The target is a protein acetyllysine N-acetyltransferase. The site on it combines a helical surface with neighbouring loops, and the binder is a 74-residue minibinder that meets it with its second and third helices and the loop between them.

Target sequence: MSLKPEELLNFIKESGLLVILTGAGMSAESGIPTFRGEEGYWKVGSKHYHPQEMATLSMFSRVPYEVWKWYLYRRETCNQVQPNSGHIVLGEMEKKLKDRFLLITQNVDGLHIRAGNSRKRTYEIHGNINRMRCSEECSRETFPIPVNLQWKDKEREFSREEKNLLVCPLCGKMARPHILWFDECYNELYYKFESSLSAADKLDLLIVIGTTGTTTLPYRIITGVMNRGKPFIVIDPYENDVTELAKQYNKGCHLQHKSGEILPEIYKIMNER

Starting binder: MERLRKLYEERLKSGPNEPVSLSDLIRFFHEYLIYLEEKNGPGHAREAIRKLVKALKLRKKGKSMEEVLSVFFE

Folding the sequences together gives this model.
Amino acid sequence: MSLKPEELLNFIKESGLLVILTGAGMSAESGIPTFRGEEGYWKVGSKHYHPQEMATLSMFSRVPYEVWKWYLYRRETCNQVQPNSGHIVLGEMEKKLKDRFLLITQNVDGLHIRAGNSRKRTYEIHGNINRMRCSEECSRETFPIPVNLQWKDKEREFSREEKNLLVCPLCGKMARPHILWFDECYNELYYKFESSLSAADKLDLLIVIGTTGTTTLPYRIITGVMNRGKPFIVIDPYENDVTELAKQYNKGCHLQHKSGEILPEIYKIMNER
Amino acid sequence: MERLRKLYEERLKSGPNEPVSLSDLIRFFHEYLIYLEEKNGPGHAREAIRKLVKALKLRKKGKSMEEVLSVFFE
């Protein structure tokens, strides 16, 4: 029925390309919350806004410092958790496979980089919550968020000094979070759009981890792989539309485990040669 | 949508009662997903994946090309 992990890994030839596609499920294993109901709403004035409303260029244009407070809150949450064993193993896989390894992540928390994956072989297709860039795009550069700009609480307003830190280091105009917003489009410069599609055209095995989101690029990658008749593995402790897709595809496999549990076993198999 | 409708009609020319191959279904879905991106931006893929899963199940039950591909126009 489903292929065993070792049988699926036989699709990686010595010169083959392994691509890993990760989503929010993997970050949730490290303890990053994904509040989905009313408890996840953010209050701005007398109104409450869903994350999908806050994460927009439209909202940033209206209330830029409220959007910044929200992202600093989320960044603080991300910085309080540690990479799990699955993240660490992906770092080790890159060390072993080098240019035969590519990580494409929907996650903005930076956990893959912290766990040892390189920026060269990690495509952060939705951006990085620890980075900012010019809101006027005066350059192509991204910058670290200043170290002395820390989250304190939701009700506190930014001081003038704090606002002066939220500027582009090159031109002095307002900085924005380096995040793809729901009313924006993918591009190659910031989000590796064409490079991600090219990788889907070239890979020999896709492993999909914790992906149940609503964005199109991950699913273009998955369907591109299916269109080429290549195998893909879904690692997710829960059943969902992506795991069902894998079950309906003759070269698909669902490993119903947390990634932190199964990735070490996959890596052990890769090393038993 | 015009490209998708045209592709649908092209596929039906080979026989609306014939089964759809997995490869043809995936190619059709790929065009549908591109259409959604162009029309609505990147954030509206969930319904598309659910339609693909439904189409795959119908195909596995031996439903016709017309029945399977029409899922994407519902």

The structures here are models, and every verdict on whether a change strengthens, weakens or maintains binding comes from computation, not measurement. Each mutant is made from the working design, the best so far, and compared with it.

The first replacement, H30Q in the binder's second helix, is expected to help. His30 only grazes the target's Arg220 and Thr223, whereas glutamine's flexible amide forms a hydrogen bond with Thr223. Nearby, binder Ser23 gains one with target Asn227. Gln30 joins the working design.

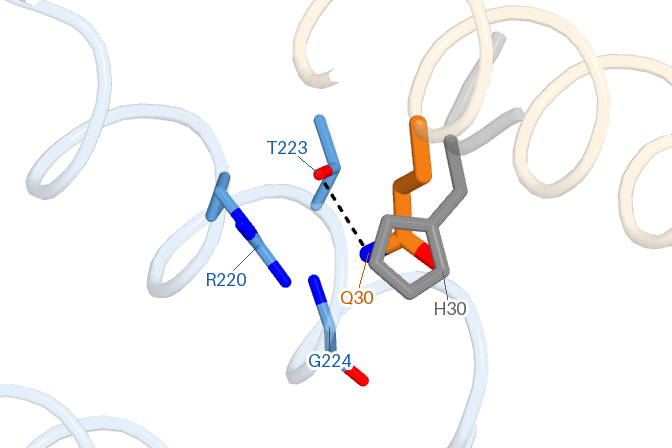
H30Q beside Arg220, Thr223 and Gly224, with the old side chain gray, the new one orange and the target's residues blue. Here and below, any dashes link polar atoms that lie close in one sampled model; the discussion ignores those that don't recur across predictions.

E37R, further along that helix, is expected to hurt badly. Glu37 rests against the target's Thr216, hydrogen-bonds to it and forms a salt bridge with Arg220. Arginine merely brushes Thr216, and probably brings an unwelcome positive charge toward Arg220.

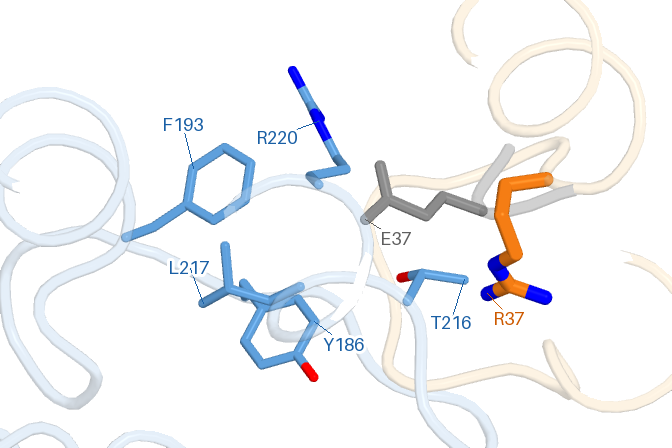
E37R with the target's Tyr186, Thr216 and Arg220.

Pairing I26V with L52R is also expected to do serious harm. Ile26, in the second helix, lies against target Thr223, Met226 and Asn227, while Leu52, in the third, contacts Leu245. The mutant has no reliable modelled placement. Shortening one hydrophobic side chain or charging the other could each be responsible.

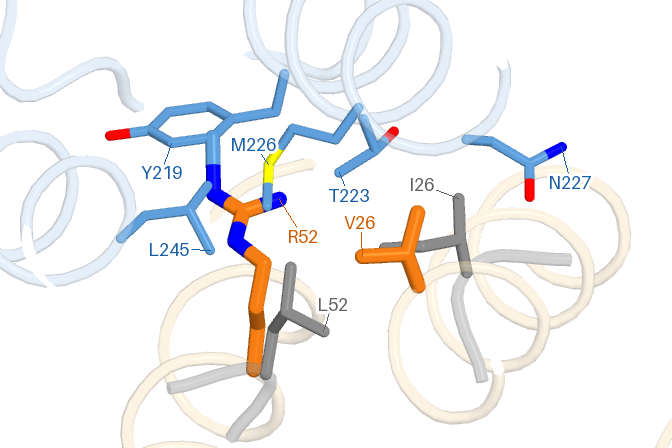
I26V and L52R with the target's Thr223, Met226, Asn227 and Leu245.

With A45M, near the start of the third helix, predicted binding falls sharply. Ala45 nestles against target Thr215, Thr216 and Tyr219, close enough for a backbone hydrogen bond with Thr214. The methionine version cannot be positioned with confidence, perhaps because there is little room beyond a methyl group.

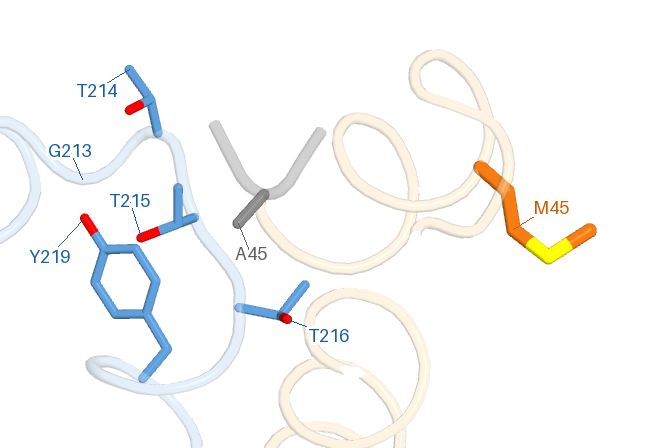
A45M, overlaid on the earlier design's pose, with the target's Thr214, Thr215, Thr216 and Tyr219.

L52A and L56G together are expected to hurt greatly. These third-helix leucines cover target Leu245 and Gln248, respectively, and without them no dependable complex emerges. Both replacements remove contact surface, and glycine may also loosen the helix, but their effects cannot be separated.

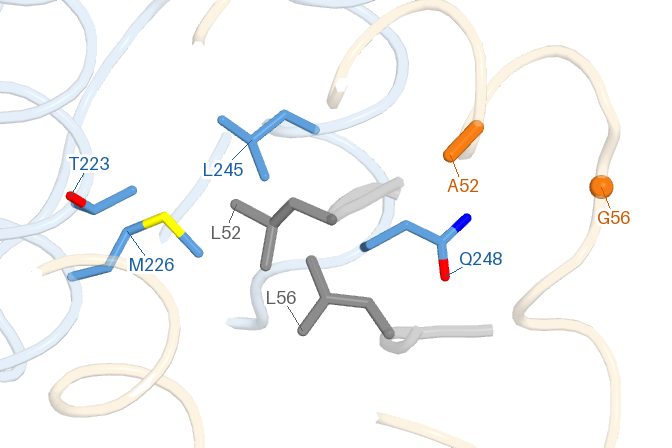
L52A and L56G, overlaid on the earlier design's pose, with the target's Leu245 and Gln248.

Q30E brings a large expected loss. Glutamate keeps glutamine's hydrogen bond to target Thr223, so the contacts do not explain the drop. One possibility is that a charge costs more than a neutral amide to shield from water here.

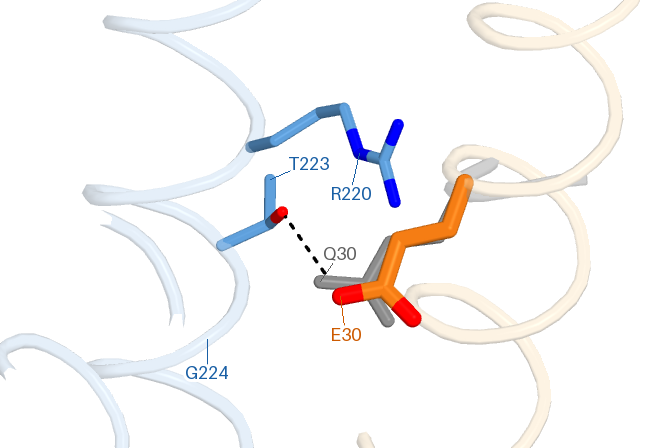
Q30E with the target's Arg220, Thr223 and Gly224.

E37K is expected to hurt severely. Lysine makes no lasting contact, giving up glutamate's links to target Thr216 and Arg220. Binder Arg46 gains a salt bridge with Asp241, but His44 loses its backbone bond to Thr214. As with arginine, positive charge seems ill suited to this spot.

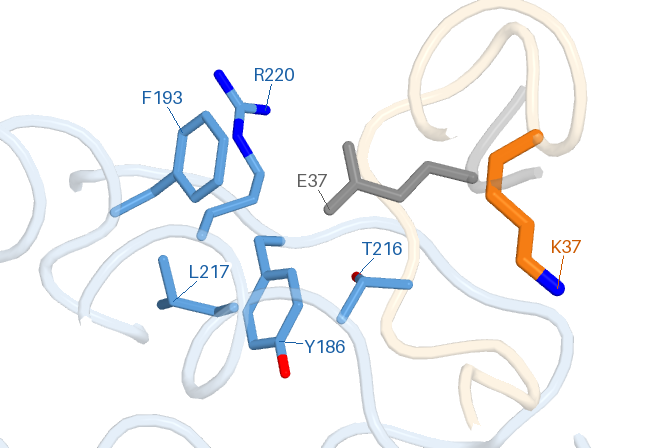
E37K with the target's Tyr186, Thr216 and Arg220.

Combining I26M and L33R in the second helix is expected to be very damaging. Met26 keeps isoleucine's contacts with target Met226 and Asn227 but loses Thr223. Leu33 lies across Thr216, Tyr219 and Arg220, while arginine retains only the Tyr219 contact and puts its charge near Arg220. Hydrogen bonds from binder Ser23, Gln30 and Glu37 also disappear. Repulsion is plausible, though neither replacement is tested alone.

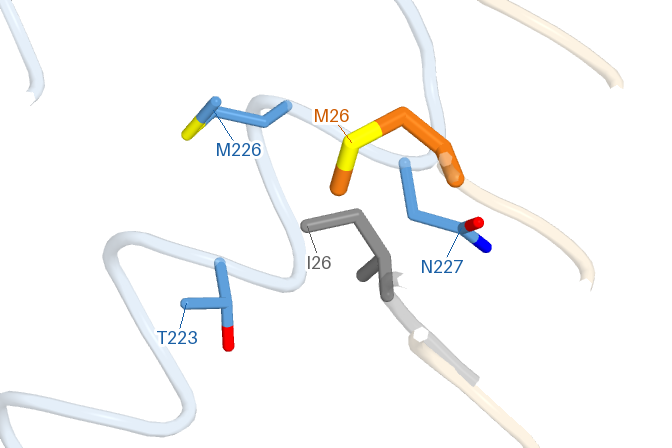
I26M with the target's Thr223, Met226 and Asn227.

For A45I, the expectation is much weaker binding. Isoleucine replaces the methyl group tucked against target Thr215, Thr216 and Tyr219, and no trustworthy arrangement results. Both a branched and an unbranched larger side chain now fare poorly, pointing to lack of space.

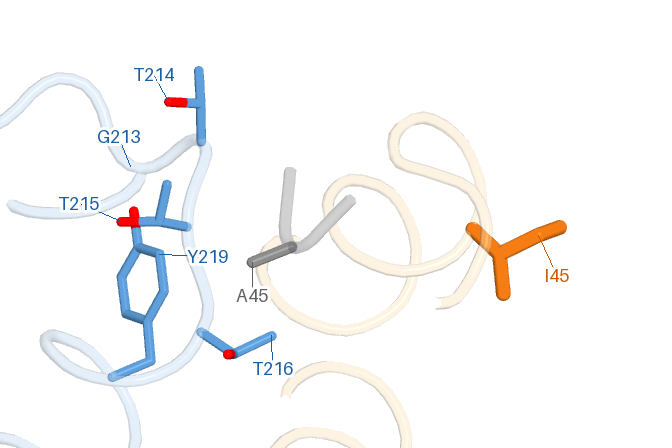
A45I, overlaid on the earlier design's pose, with the target's Thr214, Thr215, Thr216 and Tyr219.

R27E with K60N is expected to help. In the second helix, Arg27 hardly reaches target Asn227, and glutamate finds no steady partner. In the third, Lys60 only skims Lys247 and Gln248, while asparagine hydrogen-bonds to both the backbone and side chain of Gln248. Binder Phe29 also gains contact with Tyr219, and Val53 with Asp241. Asn60 offers the more visible explanation, but the credit belongs to the pair, and both enter the working design.

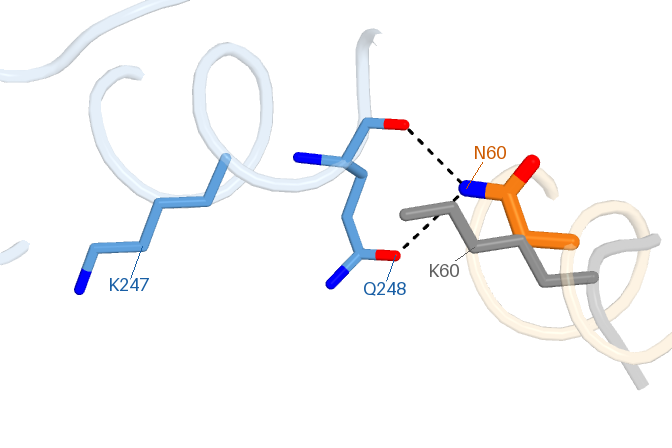
K60N with the target's Lys247 and Gln248.

F29M, in the second helix, is expected to hurt. Methionine touches target Tyr219 and Thr223 just as phenylalanine does, but its neighbours suffer: binder Ile26 and Gln30 lose their hold on Thr223, and Leu33 on Arg220. The rigid ring may help seat this whole face.

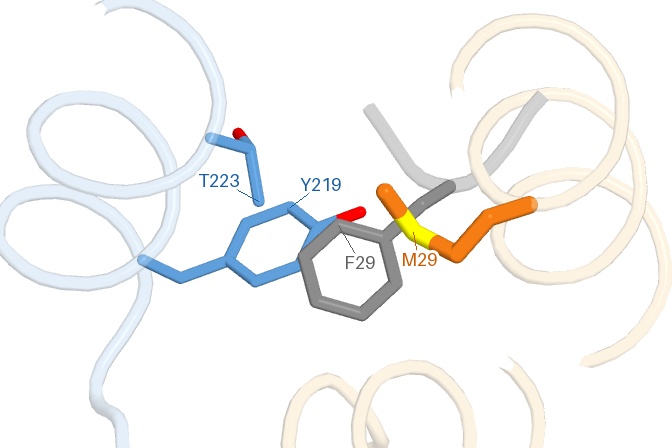
F29M with the target's Tyr219 and Thr223.

E37A is expected to hurt too, though less drastically than the positive replacements there. Alanine scarcely touches target Thr216 and can form neither glutamate's hydrogen bond nor its salt bridge to Arg220. Together, these mutants suggest one cost for losing the carboxylate and another for adding a long, positive side chain.

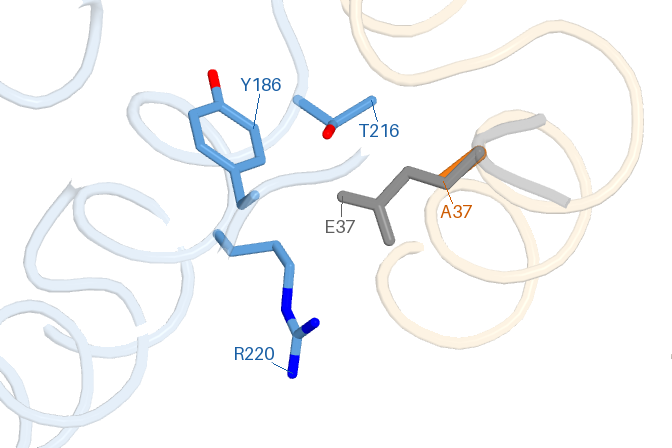
E37A with the target's Tyr186, Thr216 and Arg220.

Predicted binding drops steeply with V53Y in the third helix. Valine fits against target Asp241, Glu244 and Leu245. Tyrosine keeps the first two and adds a hydrogen bond to the Asp241 backbone, but loses Leu245. Contacts shift elsewhere as well, with binder Ser23 releasing Asn227 and Phe29 leaving Tyr219, so the bulky ring may disturb the overall fit.

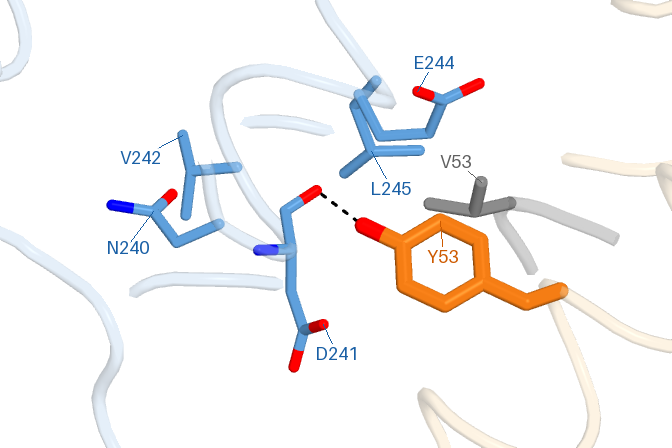
V53Y with the target's Asp241, Glu244 and Leu245.

R46V, early in the third helix, is expected to hurt considerably. Arg46 lies against target Thr214 and near the like-charged Arg36 of the target. Valine removes that apparent repulsion, yet leaves the binder's placement uncertain. Arginine's reach may matter, or valine may suit the helix less well.

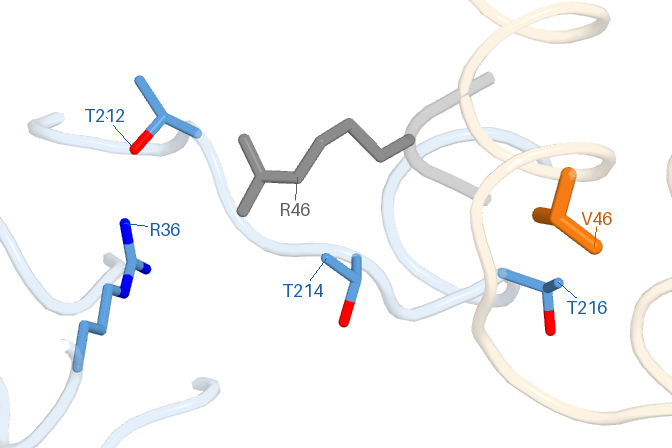
R46V, overlaid on the earlier design's pose, with the target's Arg36, Thr212 and Thr214.

R50K is expected to make little difference. Both side chains extend from the third helix to form a salt bridge with target Asp241, so either positive group seems adequate. The working design keeps arginine.

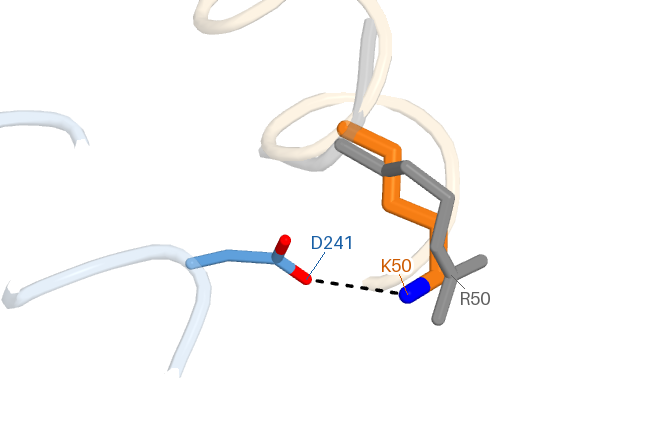
R50K with the target's Asp241.

P42V, in the binder's connecting loop, is expected to help. Proline touches target Leu180, Glu184 and Tyr186, with a backbone hydrogen bond to Thr216. Valine keeps that bond, sits against Leu180, Phe182, Cys185 and Tyr186, and adds backbone bonds to Phe182 and Glu184. Binder Gly43 also bonds to the Phe182 backbone. Unlike proline, valine has a backbone NH to donate and no ring restraining the chain, which probably lets the loops pair more closely. The gain comes despite the loss of the salt bridges from binder Glu37 and Arg50, and Val42 joins the working design.

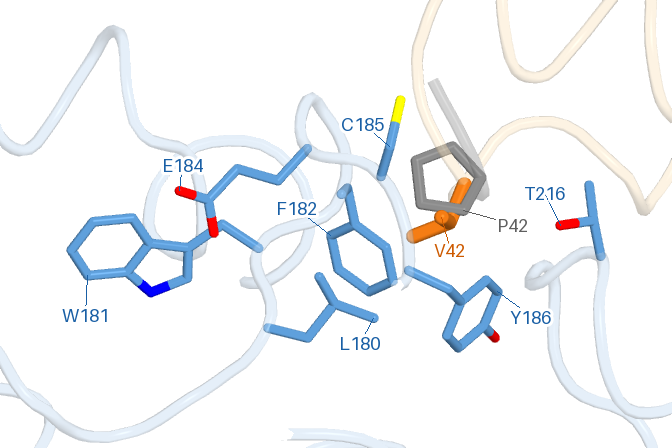
P42V with the target's Leu180, Phe182, Glu184, Cys185, Tyr186 and Thr216.

E37K combined with V42Y is expected to hurt substantially. Glu37 now hydrogen-bonds to target Thr216 and the Tyr186 backbone, and lysine holds neither. Tyrosine contacts Glu184, Cys185 and Tyr186, but loses valine's grip on Leu180 and Phe182 and its backbone bonds to Phe182 and Glu184. Since E37K alone was already very costly, tyrosine's share is unclear.

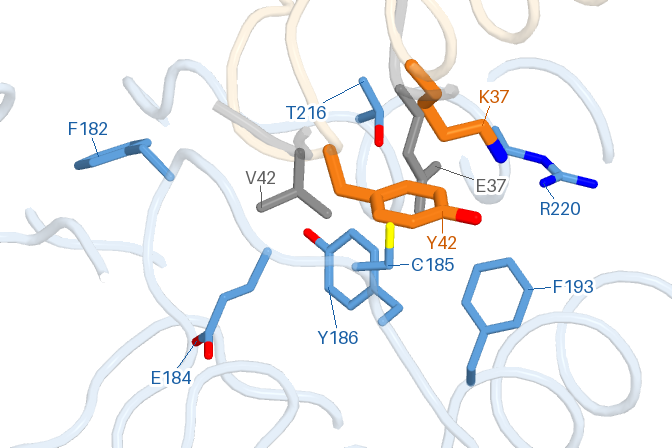
E37K and V42Y with the target's Phe182, Glu184, Tyr186, Thr216 and Arg220.

The best design overall carries R27E, H30Q, P42V and K60N. It has a confidently modelled interface and is predicted to bind far better than the starting binder.

Final binder: MERLRKLYEERLKSGPNEPVSLSDLIEFFQEYLIYLEEKNGVGHAREAIRKLVKALKLRNKGKSMEEVLSVFFE

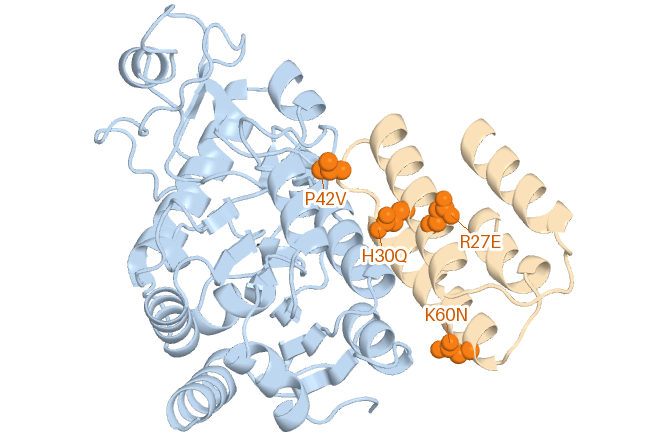
The final complex, with the target pale blue, the binder pale orange and side chains that differ from the start as orange spheres.

For this target, the predictions favor a hydrophobic second-helix face, with binder Ile26, Phe29 and Leu33 covering the target from Tyr219 to Asn227. Beside it, they favor a neutral amide at 30 for Thr223 and glutamate at 37 for Thr216. In the loop, valine at 42 offers both a compact hydrophobic side chain and a backbone that can pair with the target around Phe182. Along the third helix, they favor a small alanine at 45, arginine at 46, either positive residue at 50 and a compact valine at 53. Leu52 and Leu56 against the target's Leu245 and Gln248, and Asn60 together with Glu27, also look worth keeping, although the evidence for these, as for Ile26 and Leu33, comes from paired replacements.

The predictions disfavor bulk at 45 or 53, a negative charge at 30, loss of the ring at 29, and positive charges facing the target's Arg220, most clearly at 37.